The target is the CRISPR-associated endoribonuclease Cas2 from Bacteria, and the binder is a nanobody.

Target sequence: MYVIIVYDTEHDNCVKLHKQLKKYLFWNQNSVFEGTVTVAQYAKIKHILEETRAENSHITFYSIENEKFLCREEQGSAKGNISNIL

Starting nanobody, the first template: QVQLQESGGGLVQPGGSLRLSCAASGFTSNIIFMGWFRQAPGKEREFVAASFRRSGYTNYADSVKGRFTISTDNAKNTVYLQMNSLNSGDTAVYYCAALALDRDSSGRLDLYYYWGQGTQVTVSS

The two are predicted to dock like this:
Amino acid sequence: MYVIIVYDTEHDNCVKLHKQLKKYLFWNQNSVFEGTVTVAQYAKIKHILEETRAENSHITFYSIENEKFLCREEQGSAKGNISNIL
Amino acid sequence: QVQLQESGGGLVQPGGSLRLSCAASGFTSNIIFMGWFRQAPGKEREFVAASFRRSGYTNYADSVKGRFTISTDNAKNTVYLQMNSLNSGDTAVYYCAALALDRDSSGRLDLYYYWGQGTQVTVSS
């Protein structure tokens, strides 16, 4: 499965997240991480991020499975509820 | 912020080939992937292919696998779609799309689609 993770924070700790995620994901500058992972690795990434994300941060998870749709999930503080999936 | 310009559409016989191009301009550093969607008359817009800018990951709809090839020239911010073995089911308006990082009206950082104007592909004998 391919995943895209958007990390929204006022305090940029993307270097710290990159250190924890670098064996799974590419850091696509400006608070985006992406790559191909297994279902088990994706679950581990979600757990790492929930434990290590900055206070008042928000994380949006997109996944591509079965080649048609982005599936969207969130962690952290809600700011809005609009997402675009196609 | 992101502007997309398609070219290469037209009329082709069944079994023929076309090559579509899409150039991105504006704030292109935030693009995650570029790709193609299509819309046939009376149908909803459907995914065709995408190429991820940083990873090089590519994804195709099942209906085009083995016939269509997506490629990129990142120096020109351009994506291409080589369409081979065309059949009548491929007749549609083809839209270039970019998925890019941006902020909504509430200030949330998220991913948004940007679209070209579309280019008509018609497969008929």

Every structure and every change in binding described here is computed; nothing has been measured in a laboratory. Residue numbers simply count along each chain as shown.

Round 1 applies R108K + L109K, two neighbouring mutations in CDR3, the longest of the nanobody's binding loops. One swaps a positive side chain for another; the other replaces a greasy side chain with a charged one. How does the pair compare with the template?

Result: Predicted binding is about the same, so the template stays as it is. K108 keeps R108's salt bridge with target E74 and its place against H58, but loses A78 and the hydrogen bond to the backbone of G80. L109 packs on target V6 and D8; K109 gives up V6, stays against D8 and gains a hydrogen bond to S31. Elsewhere, binder R103 loses its salt bridge with D8. Lysine's charge probably suits acidic D8, which may offset some of the losses.

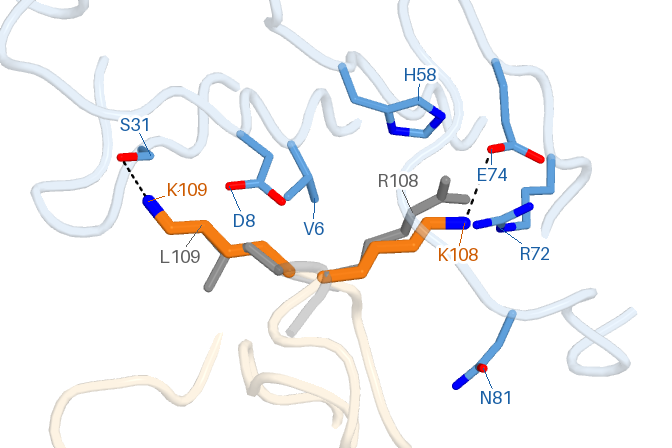
Close-up of R108K + L109K, with the old side chains gray, the new ones orange and target residues including D8, S31, H58 and E74 blue. These views use one predicted model apiece and draw its polar contacts as dashes; the discussion ignores those that don't recur across predictions.

Round 2 tests S55R + D110P. Position 55 is in CDR2 and position 110 in CDR3. What happens when a small polar residue becomes a large charged one, and an acid becomes proline?

Result: The pair is predicted to be severely damaging, and neither mutation is kept. In the template, S55 hydrogen-bonds to target Y2, while D110 hydrogen-bonds to Y62 and forms a salt bridge with R72. The prediction settles on no reliable placement for the variant, so there are no new contacts to read. Proline has no charge to offer R72, a likely part of the problem, but S55R is not tested separately.

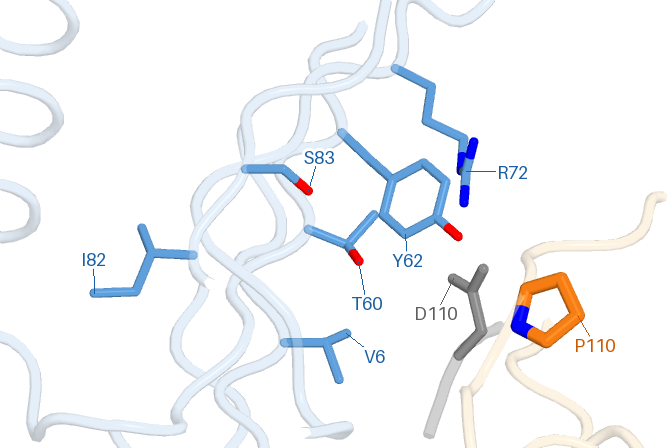
Close-up of D110P, with target residues including Y62, R72 and S83.

Round 3 combines I32V in CDR1 with R103E in CDR3. The first trims a hydrophobic side chain slightly; the second reverses a charge. Is the complex stabilized or destabilized?

Result: The variant is predicted to bind more weakly, and the template is unchanged. I32 packs on target I4 and V32, whereas V32 of the binder reaches only I4. R103 loses its salt bridge with target D8, and E103 finds no steady partner. Binder R108 and L109 also lose contacts with A78 and V6, while the backbone of binder D62 gains a hydrogen bond to E67. Placing a negative charge near acidic D8 is probably unfavorable, though the smaller residue at 32 may contribute.

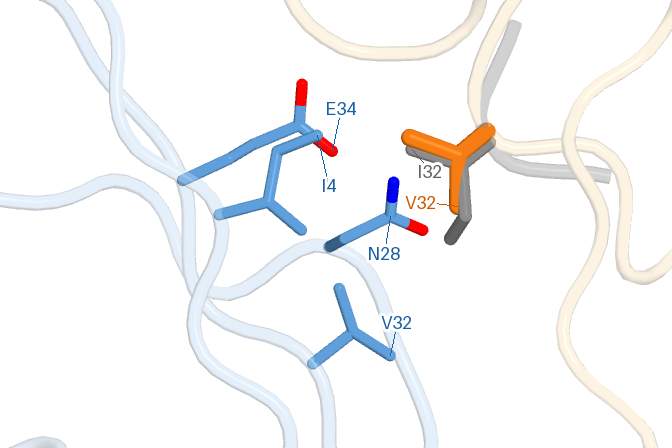
Close-up of I32V, with target residues I4, N28, V32 and E34.

Round 4 makes S106D + D110N, both in CDR3. One mutation adds a negative charge and the other removes one while keeping a similar shape. What does this exchange do?

Result: It is expected to hurt binding, and the template stands. S106 only grazes target K79 and G80, and D106 has no steady contact at all. N110 still hydrogen-bonds to Y62 and now to R72, but the salt bridge with R72 is gone. The whole pose shifts: binder F52 loses I4 and L101 loses V6, while R54 trades its hydrogen bond to N28 for packing on E34. Neutral asparagine cannot match aspartate's charge attraction to R72, which plausibly matters here.

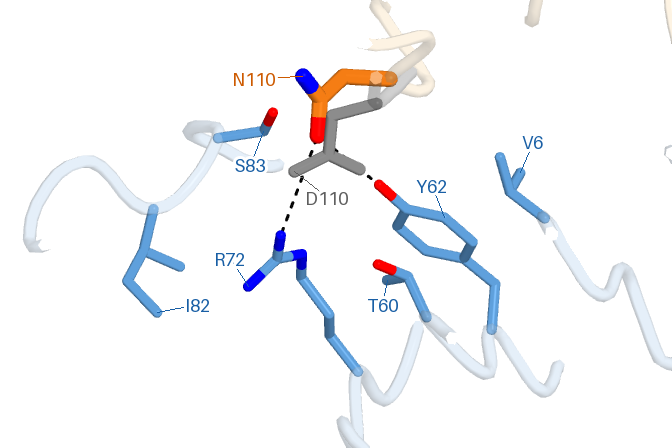
Close-up of D110N, with target residues including Y62, R72 and S83.

Round 5 pairs L109G with Y113N, again in CDR3. Both replace a large side chain with a smaller one. How well does the interface cope?

Result: Predicted binding is weaker, so neither change is adopted. L109 loses its packing on target V6 and D8, and the backbone hydrogen bond at this position moves from D8 to K79. Y113 packs on L86 and hydrogen-bonds to its backbone; N113 instead bonds to the backbone of I85. Binder L101 also loses V6, although R54 and R108 each pick up a contact. Glycine has no side chain with which to cover a hydrophobic surface, a probable cost, but the two mutations cannot be separated.

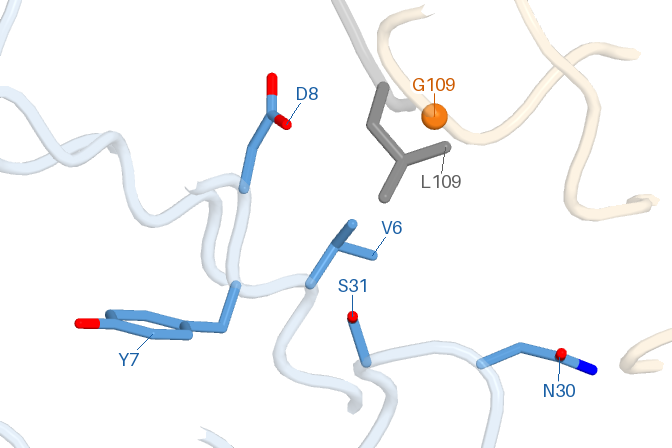
Close-up of L109G, with target residues including V6, D8 and S31.

Round 6 introduces L99V + Y113D. Both positions lie in CDR3, one near its start and the other near its end. Does a smaller hydrophobic residue together with an acid help or hurt?

Result: The pair is predicted to bind more tightly, and both mutations are carried into a new template. L99 only brushes target I4 and L70, while V99 packs on I85 and L86. D113 keeps the hydrogen bond to the backbone of L86 and packs on I85 instead of L86. Binder F33 gains packing on I4 and L86, although R108 loses A78. The added hydrophobic contact is a reasonable explanation; how much each mutation contributes is unknown.

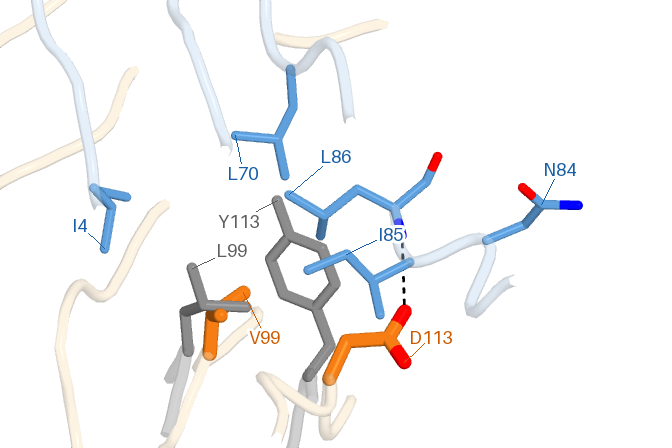
Close-up of L99V + Y113D, with target residues I4, L70, N84, I85 and L86.

Round 7 tries L101T + L111Y on the new template. Both leucines are in CDR3; one becomes small and polar, the other aromatic. Where does the loop go?

Result: The complex is predicted to be strongly destabilized, and the template remains. L101 packs on target V6 and V32, and L111 on I4, V6 and Y62. In the variant the nanobody sits differently: T101 lies against H47, while Y111 packs on K44, H47 and I48, with hydrogen bonds to H47 and the backbone of I48. The original hydrophobic patch probably prefers leucine's greasy side chain to more polar replacements, but the pair does not show which change matters more.

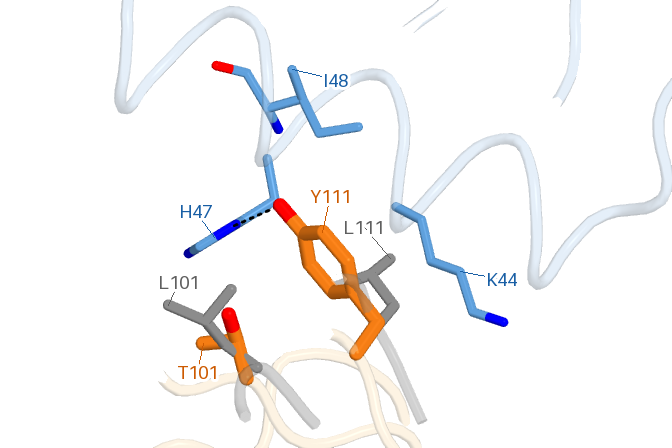
Close-up of L101T + L111Y, the old binder laid onto the new pose, with target residues K44, H47 and I48.

Round 8 examines S29L + F33S, both in CDR1. One position gains a hydrophobic side chain and the other loses an aromatic ring. What is the net effect?

Result: Predicted binding is much weaker, and the template is retained. Position 29 has no steady target contact before or after. F33 packs on target I4, F69 and L86, whereas S33 barely reaches L86. Binder F37 and F47 also lose F69, and R54 loses its hydrogen bond to N28; N59 gains packing on E67. Serine is too small and polar to replace phenylalanine's hydrophobic contact, the likeliest reason for the drop.

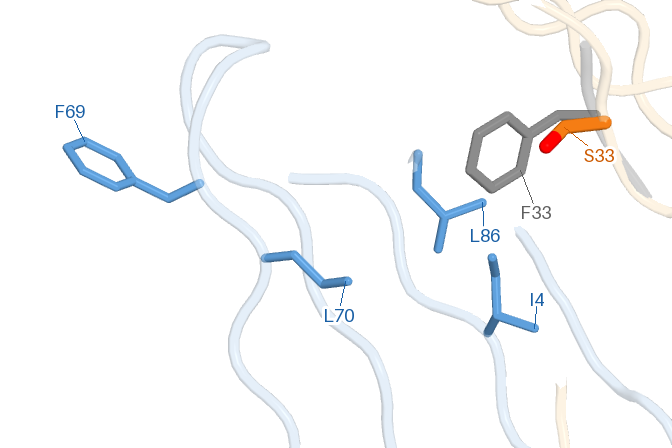
Close-up of F33S, with target residues I4, F69, L70 and L86.

Round 9 makes L109S + L111Y, two CDR3 mutations on either side of D110. How does the loop respond when both leucines become more polar?

Result: The combination is expected to hurt binding badly and is not carried forward. The template's L109 packs on target V6 and D8 and makes a backbone hydrogen bond to D8; L111 packs on I4, V6 and Y62. The variant has no dependable modelled position, so its contacts are unknown. Reduced hydrophobic packing is a plausible cause, with the blame unassigned between the two sites.

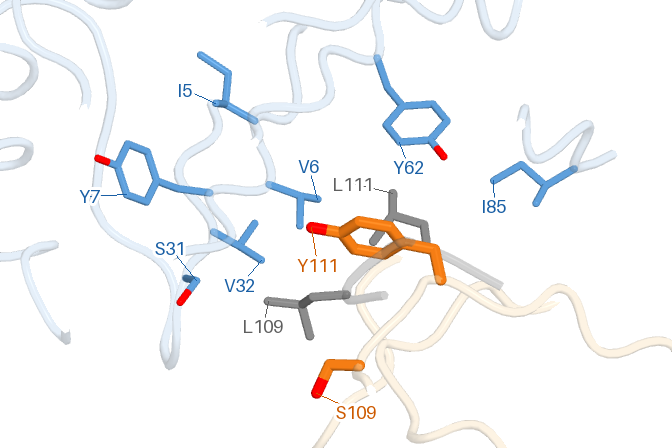
Close-up of L109S + L111Y, the variant laid onto the earlier design's pose, with target residues including V6, V32 and Y62.

Round 10 returns to the same two positions with L109F + L111R. Now one side chain is aromatic and the other positively charged. Is this version tolerated?

Result: No, it is predicted to be severely damaging, and the template does not change. The contacts at stake are again those of L109 with target V6 and D8, and of L111 with I4, V6 and Y62. No trustworthy arrangement emerges for the new side chains. A charged arginine is probably a poor match for the hydrophobic surface beneath L111, although the bulk of F109 may also contribute.

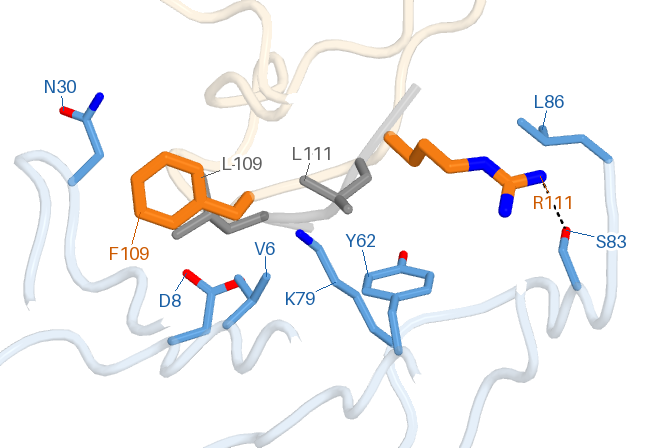
Close-up of L109F + L111R, with target residues including V6, D8, Y62 and L86.

Round 11 tests A50F + L109I. Position 50 belongs to CDR2, where a tiny residue becomes a large aromatic one; at 109 in CDR3, one hydrophobic residue replaces another. What follows?

Result: The variant is predicted to bind far more weakly, leaving the template in place. A50 packs on target F69, while L109 touches V6 and D8. The modelled complex is too uncertain to show what replaces these contacts. Phenylalanine may simply be too large for the space alanine occupies. Isoleucine keeps the hydrophobic character at 109, but its effect cannot be isolated here.

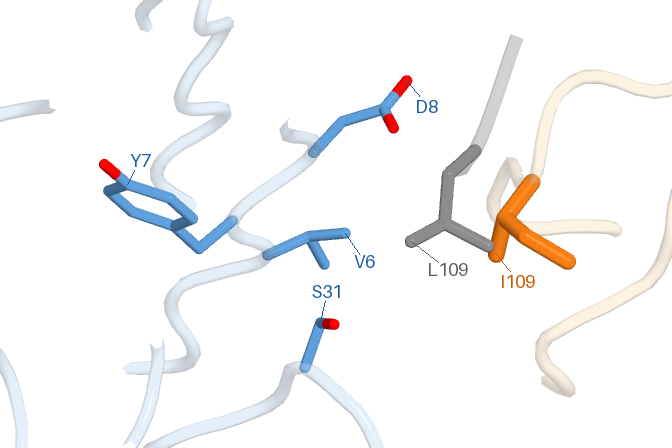
Close-up of L109I, the variant laid onto the earlier design's pose, with target residues V6, Y7, D8 and S31.

Round 12 brings L101D + R108Y, both in CDR3. A hydrophobic residue becomes acidic, and a basic residue becomes a neutral aromatic. Does the interface accept them?

Result: The pair is predicted to destabilize the complex strongly, and the template is kept. L101 packs on target V6 and V32. R108 packs on and hydrogen-bonds to H58, forms a salt bridge with E74 and bonds to the backbone of N81, though it also sits near the like charge of R72. The variant's placement is unresolved. A negative charge facing two valines is the clearest likely fault, but the loss of R108's polar contacts may add to it.

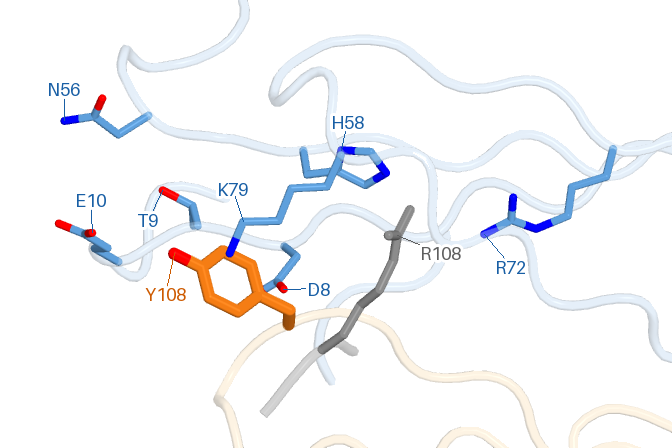
Close-up of R108Y, the variant laid onto the earlier design's pose, with target residues including H58, R72 and K79.

Round 13 combines N30D in CDR1 with L111Y in CDR3. The first adds a negative charge and the second an aromatic ring with a polar group. What is the outcome?

Result: Predicted binding is much weaker, so both mutations are dropped. N30 barely meets target Q29, whereas L111 packs on I4, V6 and Y62. Once more there is no settled pose from which to read new contacts. Because N30 contributes so little, the more polar tyrosine at 111 is the likelier source of trouble, though this remains an inference.

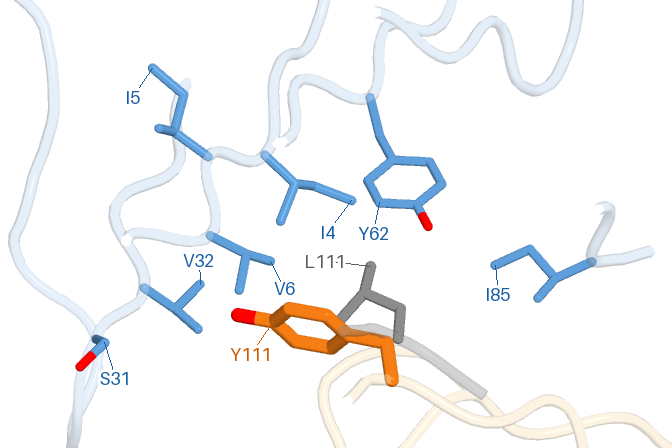
Close-up of L111Y, the variant laid onto the earlier design's pose, with target residues including I4, V6 and Y62.

Round 14 applies R54T + R108Q, in CDR2 and CDR3 respectively. Each mutation replaces a positive charge with a neutral, polar side chain. What does losing two charges do?

Result: The change is predicted to be advantageous, and both mutations enter the template alongside V99 and D113. T54 keeps R54's packing on target N28 but loses F26 and a hydrogen bond to N28. Q108 retains the hydrogen bond to H58, packs on A78 and bonds to the backbones of K79 and G80, giving up the salt bridge with E74. There are costs: L109 loses its backbone hydrogen bond to D8, and R103 comes near the like charge of K79. Neutral Q108 probably gains by avoiding repulsion from R72, but the benefit cannot be divided between the two sites.

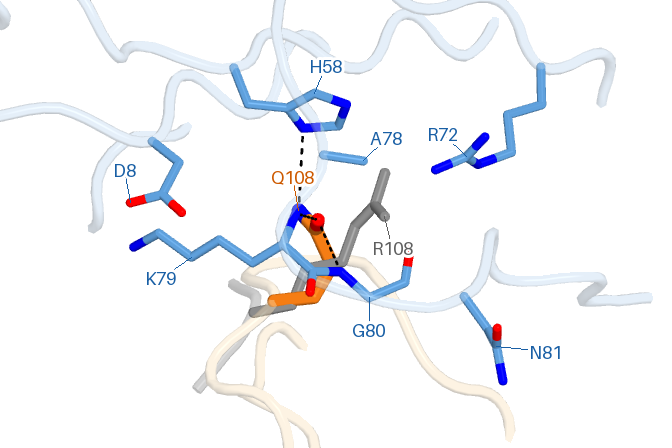
Close-up of R108Q, with target residues including H58, R72, A78, K79 and G80.

Round 15 makes N59Y + D113S on the updated template. N59 lies in CDR2 and gains an aromatic ring; D113, in CDR3, loses its charge. Do these changes add up to an improvement?

Result: They are predicted to weaken binding, and the template holds. N59 packs on target F69, and Y59 covers both I64 and F69. S113 still packs on I85, but its hydrogen bond moves from the backbone of L86 to that of I85. V99 loses L86, while binder L111 and Y112 gain contacts with I85 and S83. The contacts do not clearly explain the decline; the altered polar contact at 113 is one possible factor.

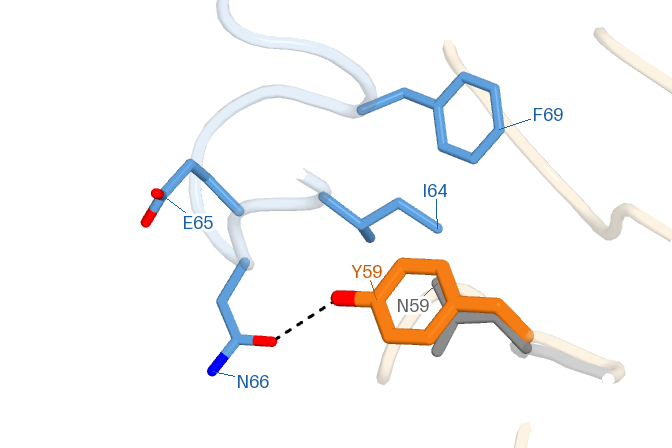
Close-up of N59Y, with target residues I64, E65, N66 and F69.

Round 16 tries F52G + S106T, in CDR2 and CDR3. One mutation removes an entire aromatic side chain; the other slightly enlarges a polar one. How does the design fare?

Result: It is expected to lose a great deal of binding, and the template stays unchanged. F52 packs on target Y2, I4 and I64, while S106 merely grazes K79 and G80. The variant's pose is not predicted with confidence. Glycine cannot supply the hydrophobic side chain that F52 provides, so that loss is the more likely cause, although S106T is not isolated.

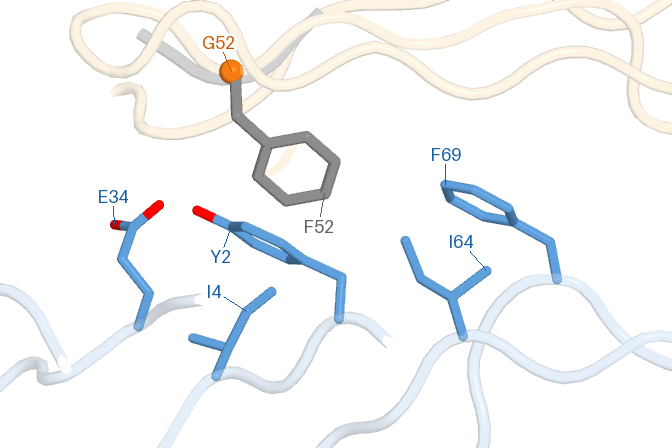
Close-up of F52G, the variant laid onto the earlier design's pose, with target residues including Y2, I4 and I64.

Round 17 pairs S106N with D113I, both in CDR3. A polar residue replaces another, while an acid becomes hydrophobic. Is the exchange useful?

Result: The variant is predicted to bind more weakly and is set aside. N106 touches target K79 and G80 as lightly as S106 does. D113 packs on I85 and hydrogen-bonds to the backbone of L86; I113 makes no steady contact. Binder F33 and F37 also lose L86, and V99 loses I85. Isoleucine's side chain cannot form the hydrogen bond that aspartate makes, a likely reason for the weaker result.

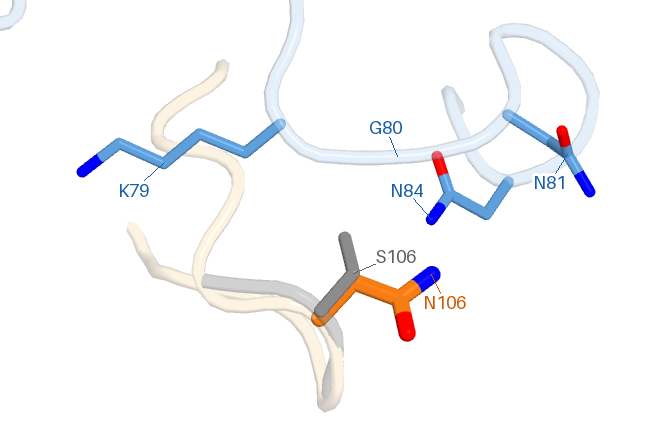
Close-up of S106N, with target residues K79, G80, N81 and N84.

Round 18 tests F33Y in CDR1 with D104Y in CDR3. The first adds a hydroxyl group to an aromatic ring; the second replaces an acid with a large aromatic. Can the complex absorb both?

Result: Predicted binding is far weaker, and neither mutation is accepted. F33 packs on target I4, F69, L70 and L86, while D104 hardly touches N81. The model gives no firm position for either tyrosine. The added hydroxyl may be unwelcome in F33's hydrophobic surroundings, but the bulk added at 104 cannot be excluded.

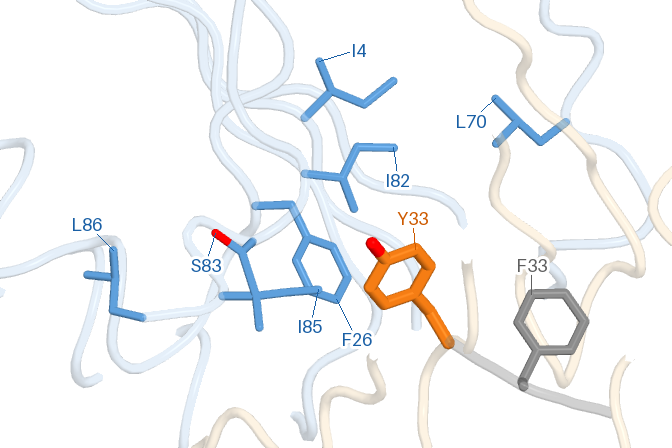
Close-up of F33Y, with target residues including I4, L70, I85 and L86.

Round 19 combines F52L in CDR2 with D110T in CDR3. One mutation keeps a hydrophobic side chain but removes its ring; the other replaces an acid with a neutral polar residue. What is predicted?

Result: The pair is predicted to be highly damaging, so the template survives intact. F52 packs on target Y2, I4 and I64. D110 hydrogen-bonds to Y62, forms a salt bridge with R72 and packs on S83. No replacement contacts can be read, because the variant's pose is uncertain. Threonine lacks the charge to pair with R72, a probable loss, while the share due to F52L is unknown.

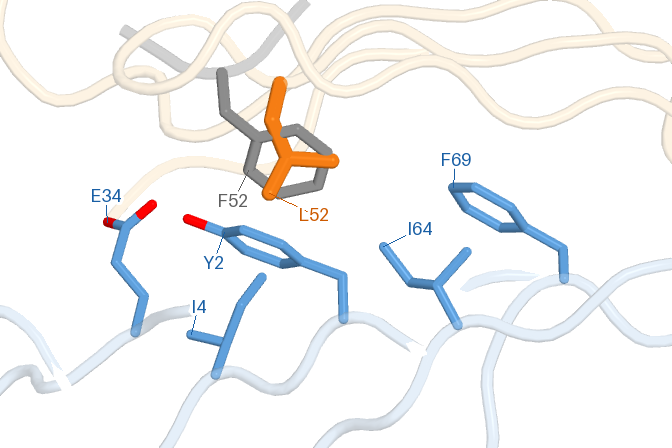
Close-up of F52L, with target residues Y2, I4, E34, I64 and F69.

The best design is therefore the template from round 14, carrying L99V + Y113D + R54T + R108Q. It is predicted to bind far more tightly than the starting nanobody, with moderate confidence in its modelled interface.

Best design: QVQLQESGGGLVQPGGSLRLSCAASGFTSNIIFMGWFRQAPGKEREFVAASFRTSGYTNYADSVKGRFTISTDNAKNTVYLQMNSLNSGDTAVYYCAAVALDRDSSGQLDLYDYWGQGTQVTVSS

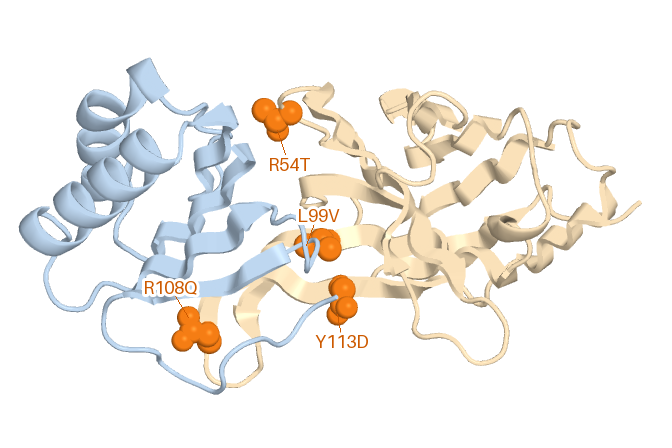
The whole final complex, with the target pale blue, the binder pale orange and the side chains that differ from the start shown as orange spheres.

What the predictions favor is a hydrophobic core framed by well-placed polar contacts. On the binder, F33 and F52 cover target residues including I4, I64, F69 and L86, while L101 and L111 meet I4, V6, V32 and Y62. These positions appear to need hydrophobic side chains, aromatic at 33 and 52 and leucine at 101 and 111. Every replacement tried at them is predicted to be much worse, though always alongside another mutation. A50 sits against F69, where a small residue looks safer than a bulky one.

Around that core, D110 should keep its negative charge for R72 and its hydrogen bond to Y62: proline, asparagine and threonine all accompany weaker predictions. R103 suits acidic D8, and reversing its charge appears unwise. At 113, aspartate combines contact with I85 and a hydrogen bond to the backbone of L86; asparagine, serine and isoleucine appear only in weaker variants. Glutamine at 108 serves the stretch from A78 to G80 without adding positive charge near R72, and lysine there brings no predicted gain. V99 adds contact with I85 and L86, while T54 retains contact with N28.

Position 109 is less clear. Leucine serves well, and lysine is tolerated alongside R108K, but glycine, serine, phenylalanine and isoleucine all occur in weaker pairs. Position 106 touches the target only lightly, and no change there comes with a gain. The main things to avoid are polar or charged residues in the hydrophobic core, lost charge at D110 and extra bulk where space seems limited. Since the mutations were tested in pairs, these remain predicted preferences, not proven rules for single residues.